Researcher: The target is a glyoxalase from Actinomycetota, with this sequence: MENNITETPSMVWPTLIYNDAPAAIKFLKAVGFTAAIVVPNDEDASVIEHCQLRWPEGGGVMLGTAGRDGNEFSQRPTGGGAVYVVTAGPDQAFERAVAAGASVFRQMEGQDYGGRGGTVADAEGNLWSFGDYRGE

The starting minibinder is: RYPAFPNPENQRRARELLENLGELRGFVVMLIDGKEYAFRVDEDGNVYDIEDPEIREKARRRFERLREFLEREFGYRFRFRR

Predicted structure:
Amino acid sequence: MENNITETPSMVWPTLIYNDAPAAIKFLKAVGFTAAIVVPNDEDASVIEHCQLRWPEGGGVMLGTAGRDGNEFSQRPTGGGAVYVVTAGPDQAFERAVAAGASVFRQMEGQDYGGRGGTVADAEGNLWSFGDYRGE
Amino acid sequence: RYPAFPNPENQRRARELLENLGELRGFVVMLIDGKEYAFRVDEDGNVYDIEDPEIREKARRRFERLREFLEREFGYRFRFRR
């Protein structure tokens, strides 16, 4: 029996590093992601060792706290990420993101032949695009 | 504070563990069959804080895969209660 679209394993996982990972998780949940895995640091719960967030229509992202000692991956620069989220409800996702405090990078706009899309920047500068274009 | 957790009950549980034990060793929050579970795992792989045996076994198996993945790909090793 095949999994439904929301339970199908994602094959590509953008992996992001945030200075304030708890705030990033809160923001992404407000946009519409579900937190499927959260591993806090065992001495300081404000430090997130690992988090997996799933999009209801499929796919997900990973994230963790920047600058953790002994974790070379977390030493990479923050804020340079860009993620395109395919959704049947791009206006709604965009509106939730703005309501949650994101800045408008490119206003939501419709196209009769190319679909709708728009982009926000989160508090740390990562770009989140929402659109109904599914790729080829 | 604990803003990262999926729901207030899990946030409260994390606070209680930190306050009572001083650390969140072996602690993870996981979505299993559409529901959020906050649980602990000991050094031997036993899962605590999940009453349903079927869910507990799913949590155990998923935790073992997650543990291996995190150690391999991100260098993170869980510490466990003694």
């Amino acid at each position: 029996m095949e999994n439904n679209i929301t339970e199908t394993p994602s094959m590509v996982w953008p992996t992001l590093i945030y200075n304030d990972a708890p705030a990033a998780i809160k923001f992404l949940k407000a946009v519409g992601f579900t937190a499927a895995i959260v591993v806090p640091n065992d001495e300081d719960a404000s430090v997130i060792e690992h988090c997996q967030l799933r999009w209801p229509e499929g796919g997900g992202v990973m994230l963790g706290t920047a600058g953790r000692d002994g974790n070379e991956f977390s030493q990479r620069p923050t804020g340079g990420g860009a993620v395109y989220v395919v959704t049947a409800g791009p206006d709604q996702a965009f509106e939730r993101a703005v309501a949650a405090g994101a800045s408008v990078f490119r206003q939501m706009e419709g196209q009769d032949y190319g679909g709708r899309g728009g982009t926000v920047a989160d508090a740390e500068g990562n770009l989140w695009s929402f659109g109904d274009y599914r790729g080829e | 504070r604990y803003p990262a957790f999926p729901n207030p009950e899990n946030q409260r549980r994390a606070r209680e563990l930190l306050e009572n034990l001083g650390e969140l060793r072996g602690f993870v929050v996981m979505l299993i069959d559409g529901k959020e579970y906050a649980f602990r795992v000991d050094e031997d792989g036993n899962v605590y804080d999940i009453e349903d045996p079927e869910i507990r076994e799913k949590a155990r198996r998923r935790f073992e895969r997650l543990r291996e993945f995190l150690e391999r790909e991100f260098g993170y090793r869980f510490r466990f209660r003694r």

Modeller: All structures and binding changes here are computed, with no measurement to confirm them.

Researcher: What does Phe27→Trp + Phe69→Leu do? The binder's loop residue Phe27 rests on target Pro40, and its helical Phe69 on target Met62.

Modeller: It ranks lower, so the start remains the working design. No reliable complex emerges to show which swap is responsible.

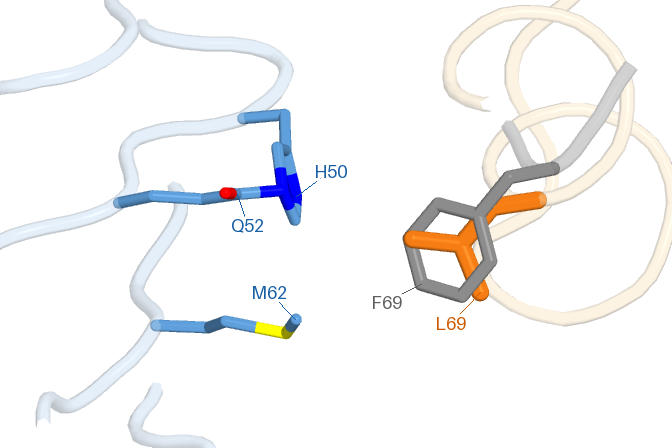
Phe69→Leu near target His50, Gln52 and Met62, with the old side chain gray, the new one orange and the target's residues blue. Dashes in these pictures mark polar contacts in a single prediction; the discussion ignores those that don't recur across predictions.

Researcher: And Gly22→Tyr + Tyr76→Lys, both in loops? Gly22 grazes target Asp42, while Tyr76 lies against target Glu49.

Modeller: Predicted affinity rises, and this becomes the working design. The binder shifts, with Tyr22 hydrogen-bonding to target Asp20 and packing against it, Pro22 and Ser46. Lys76 forms a salt bridge with target Glu49. Added contact surface and complementary charge could both help.

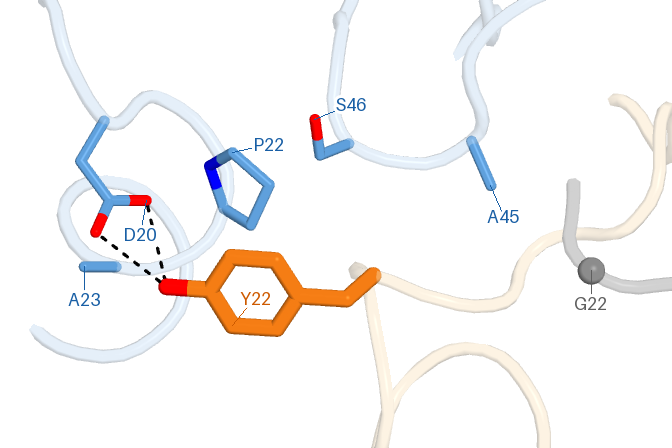
Gly22→Tyr near target Asp20, Pro22 and Ser46, with the old binder laid onto the new pose.

Researcher: What about Glu36→Tyr in the second strand, with Glu73→Met + Phe74→Tyr in the second helix? Neither glutamate has a steady partner, and Phe74 meets target Phe73.

Modeller: Together they are predicted to be beneficial, and all are carried forward. Tyr36 packs against target Asn3 and Ala35 and hydrogen-bonds to the Ala35 backbone, while neighbouring Lys35 gains a salt bridge to target Glu2. Tyr74 keeps the ring contact, and Met73 finds no partner. The strand contacts may explain the gain, as may removing negative charges near an acidic target.

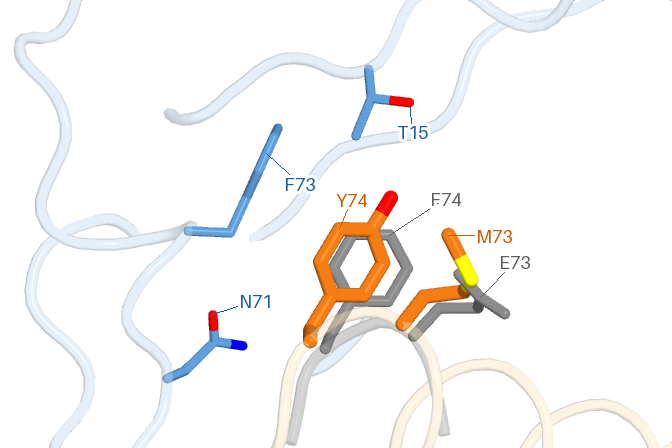
Phe74→Tyr + Glu73→Met near target Thr15, Asn71 and Phe73.

Researcher: How does Leu24→Arg + Leu70→Phe fare? Loop residue Leu24 covers target Pro40, and helical Leu70 meets target His50.

Modeller: Predicted affinity falls sharply, so both leucines stay. Each replacement loses that packing and only brushes the target. A charged chain and a rigid ring probably fit these spots less well.

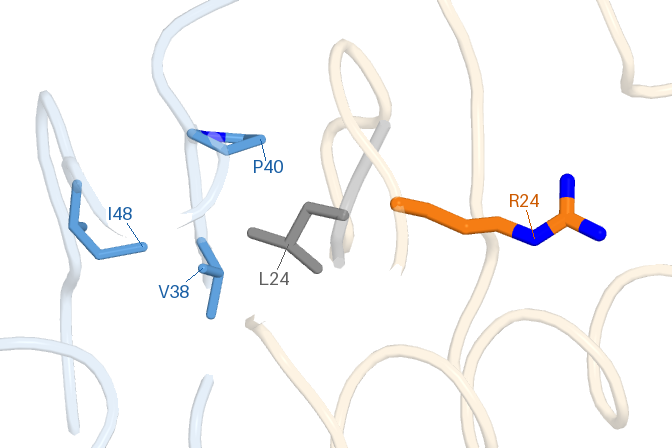
Leu24→Arg near target Val38, Pro40 and Ile48.

Researcher: Take Val29→Asp + Leu31→Phe + Tyr74→Phe. In the first strand, Val29 and Leu31 pair with the backbone of target Val38 and Ala36. Leu31 also touches target Asn3 and Ile5, and Tyr74 target Phe73.

Modeller: This is expected to be a much weaker binder, with no dependable placement, and is dropped. Aspartate suits strands poorly and may upset the pairing, though the larger ring at 31 could also interfere.

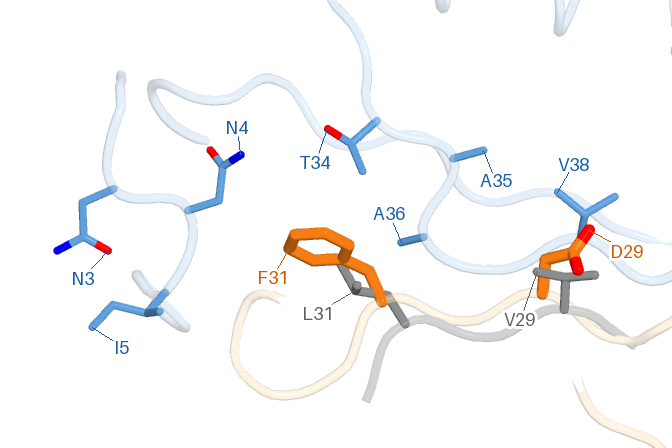
Leu31→Phe + Val29→Asp near target Asn3, Ile5, Ala36 and Val38.

Researcher: What of Met30→Phe + Gly34→Asn + Phe80→Met? Strand residue Met30 lies on target Ile37. Loop residues Gly34 and Phe80 hydrogen-bond through their backbones to target Asn3 and Asp42, respectively.

Modeller: The variant ranks far lower and is set aside. Phe30 still reaches Ile37, but both hydrogen bonds vanish, and Leu31 and Lys35 lose packing on the target's N-terminus. The new side chains may reshape their loops.

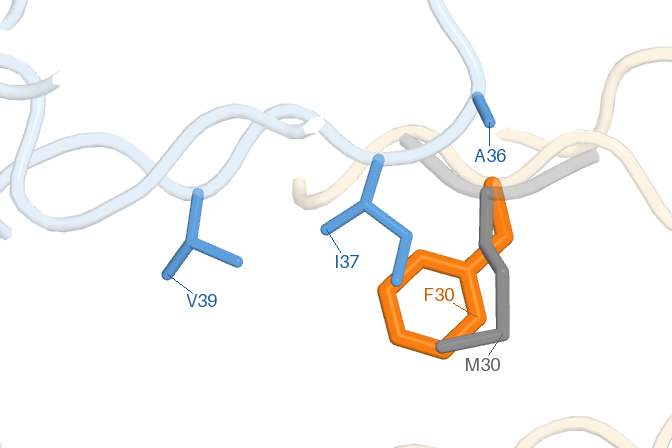
Met30→Phe near target Ala36, Ile37 and Val39.

Researcher: And Tyr22→Ala + Val29→Ile? Tyr22 engages target Asp20, Pro22 and Ser46, and Val29 pairs with target Val38.

Modeller: The pair is predicted to be neutral, leaving the working design unchanged. Ile29, branched like valine, preserves the pairing. Ala22 gives up the tyrosine's contacts, while binder Leu18 and Glu19 pick up target Lys29. Either that compensates or the tyrosine contributes less than its contacts suggest.

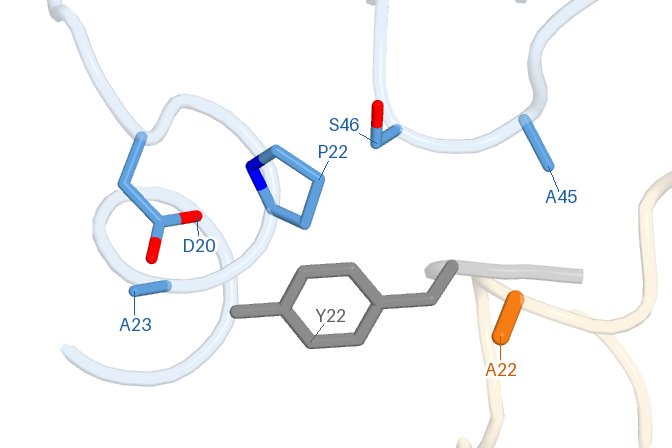
Tyr22→Ala near target Asp20, Pro22 and Ser46.

Researcher: What happens with Tyr36→Phe + Tyr74→Leu + Arg81→Tyr? Tyr36 touches target Asn3 and Ala35, Tyr74 target Phe73, and Arg81, in the tail, hydrogen-bonds to target Asp42.

Modeller: Predicted affinity holds about level, and nothing is adopted. Phe36 settles on target Thr34, and Leu74 still meets Phe73, so hydrophobic packing may suffice at both. Tyr81 lets go and the Lys35 salt bridge disappears, at no evident net cost.

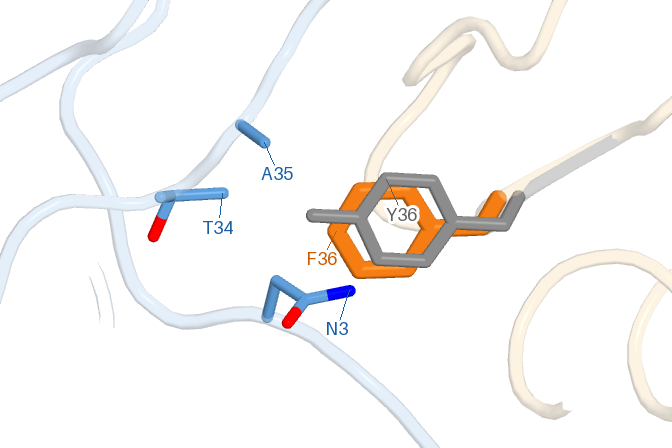
Tyr36→Phe near target Asn3, Thr34 and Ala35.

Researcher: Consider Leu21→Asn + Phe27→Leu + Phe80→Ala, all in loops. Leu21 sits on target Pro22 and Ile25, Phe27 now skims target Val38 and Pro40, and Phe80 bonds to target Asp42.

Modeller: The set is predicted to be strongly deleterious and is discarded. The binder's position becomes uncertain. Each swap removes hydrophobic bulk, which could weaken the interface or the fold.

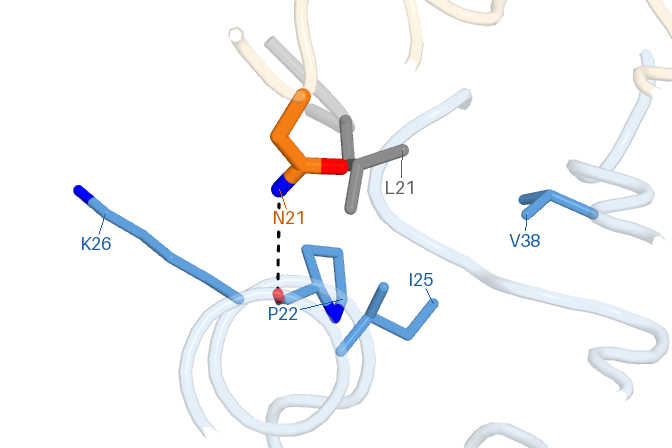
Leu21→Asn near target Pro22, Ile25, Lys26 and Val38.

Researcher: How about Tyr22→Met + Gly26→Leu + Lys35→Arg? Tyr22 bonds to target Asp20, Gly26 in the same loop grazes target Pro40 and Asp42, and Lys35 pairs with target Glu2.

Modeller: It ranks far lower, without a credible pose, and goes no further. Arginine keeps the charge and position 22 tolerated alanine, so I tentatively suspect the loss of glycine, which allows turns other residues resist.

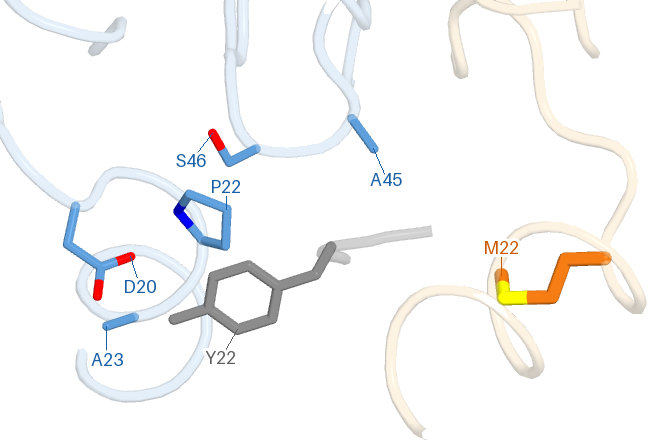
Tyr22→Met near target Asp20, Pro22 and Ser46, with the variant laid onto the earlier design's pose.

Researcher: And Gly26→Lys + Phe80→Asn? Gly26 lies lightly against target Pro40 and Asp42, and Phe80's backbone bonds to that aspartate.

Modeller: Predicted affinity falls steeply, so neither is kept. No binding arrangement can be trusted. The loop may need glycine, or the tail its ring; this round cannot separate them.

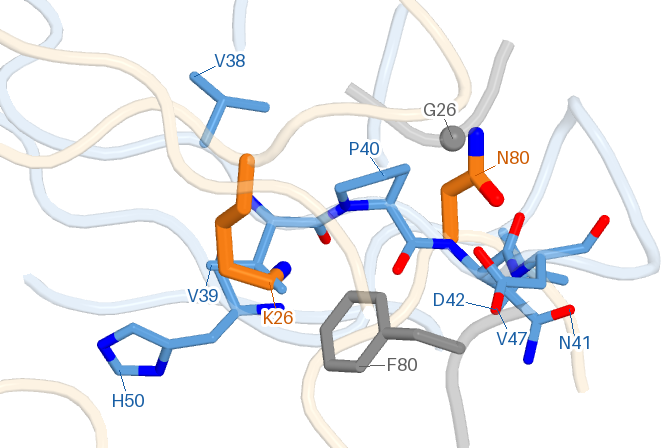
Gly26→Lys + Phe80→Asn near target Pro40, Asn41 and Asp42, with the variant laid onto the earlier design's pose.

Researcher: What about Tyr74→Ser + Lys76→Phe? Tyr74 leans on target Phe73. In the working design, Lys76 now touches target Asn71 and bonds to the backbone of target Asp69.

Modeller: A weaker binder is expected, and we pass over it. Ser74 hardly reaches Phe73, and Phe76 packs on target Glu49 and Asn71 without the hydrogen bond. Serine is probably too small, and a ring cannot replace lysine's charged donor group.

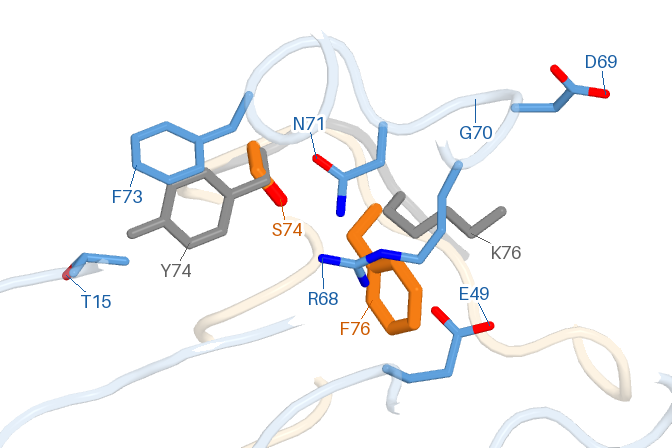
Lys76→Phe + Tyr74→Ser near target Glu49, Asp69, Asn71 and Phe73.

Researcher: Take Tyr36→Asn + Phe69→Val + Gly75→His. Tyr36 rests on target Asn3 and Ala35, Phe69 on target Met62, and loop residue Gly75 brushes target Gly70.

Modeller: The combination ranks lower, so the working design stands. Asn36 retains the hydrogen bond but loses the packing, Val69 no longer reaches Met62, and His75 adds little. Lost packing may be the cost, along with Lys76 approaching the like-charged target Arg68.

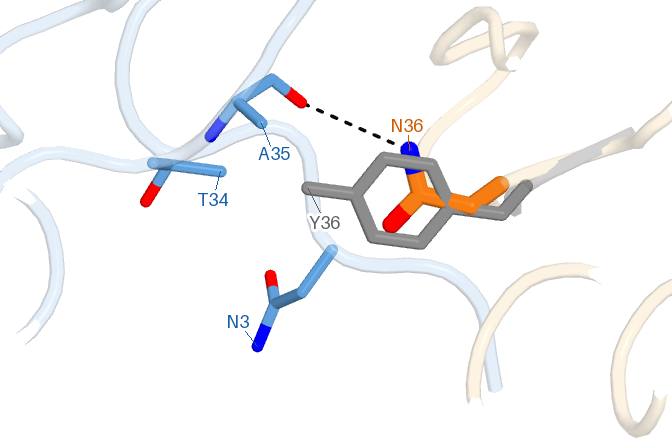
Tyr36→Asn near target Asn3, Thr34 and Ala35.

Researcher: How does Tyr22→Leu + Tyr36→Arg + Phe80→Tyr do? The old residues hydrogen-bond to target Asp20, Ala35 and Asp42, respectively.

Modeller: Predicted affinity falls heavily, and none is retained. With the complex unresolved, contacts offer no explanation. Every variant replacing Phe80 has ranked far lower, though always with other swaps present.

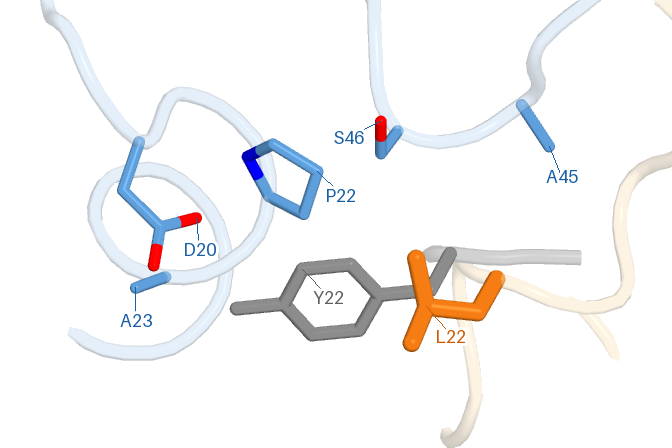
Tyr22→Leu near target Asp20, Pro22 and Ser46.

Researcher: What of Glu23→Asp + Val29→Met + Tyr36→Leu? Loop residue Glu23 skims target Ala45, Val29 pairs with target Val38, and Tyr36 covers target Asn3 and Ala35.

Modeller: These are predicted to be deleterious and are left out. Asp23 changes little, and Met29 keeps the pairing while adding packing. Leu36, however, scarcely meets Ala35, and Lys35 loses target Glu2. A flat ring may suit position 36 better.

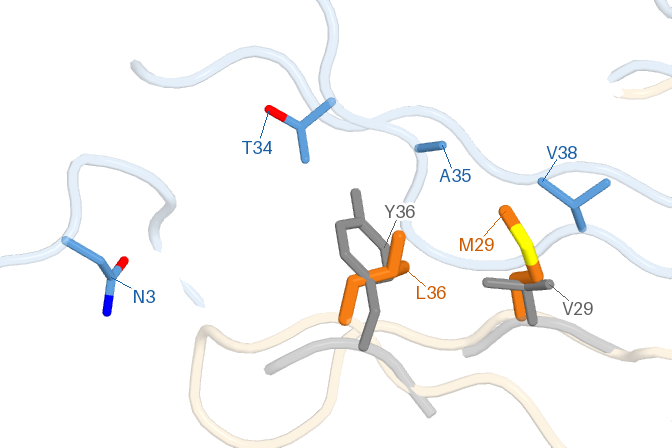
Val29→Met + Tyr36→Leu near target Asn3, Ala35 and Val38.

Researcher: And Glu23→His + Leu24→Ile + Phe27→Leu, within one loop? Glu23 grazes target Ala45, Leu24 packs on target Pro40, and Phe27 skims target Val38 and Pro40.

Modeller: The variant ranks far lower and is not taken up. Ile24 touches more of the target, adding Val38 and Ala45, and Leu27 stays peripheral. His23 has no partner, and Tyr22 and Arg81 each lose a contact. Those changes hardly explain so large a drop; the loop's shape may depend on the original residues.

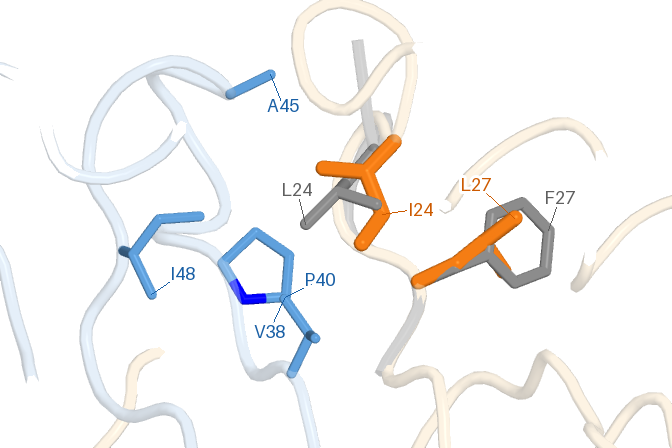
Leu24→Ile + Phe27→Leu near target Val38, Pro40, Ala45 and Ile48.

Researcher: Which design is best overall?

Modeller: The one carrying Gly22→Tyr + Glu36→Tyr + Glu73→Met + Phe74→Tyr + Tyr76→Lys. It ranks far higher than the start, with a confidently predicted interface: RYPAFPNPENQRRARELLENLYELRGFVVMLIDGKYYAFRVDEDGNVYDIEDPEIREKARRRFERLREFLERMYGKRFRFRR

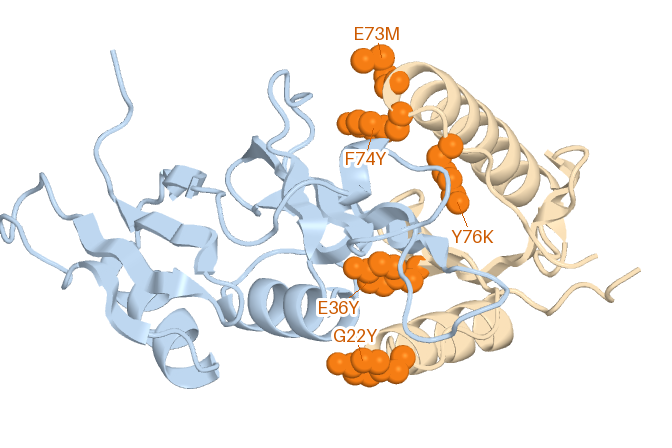
The final complex, target pale blue and binder pale orange, with side chains that differ from the start as orange spheres.

Researcher: What does this target want from a binder?

Modeller: The predictions favor a strand pairing with target Ala36 and Val38, with valine or isoleucine at binder position 29 and hydrophobic Met30 and Leu31 alongside. Around it, they favor leucines at 21, 24 and 70, covering target Pro22, Pro40 and His50, and Phe69 against target Met62. Position 36 appears to prefer an aromatic ring, 74 a sizeable hydrophobic side chain for target Phe73, and 76 a lysine near target Glu49 and Asp69. Tyr22 and Arg81 seem more replaceable.

They argue against putting charge at 24 or 29, trimming away hydrophobic packing, and replacing Gly26, Gly34, Phe27 or Phe80, which may shape the loops. Because swaps always came in groups, each single-position preference remains an inference.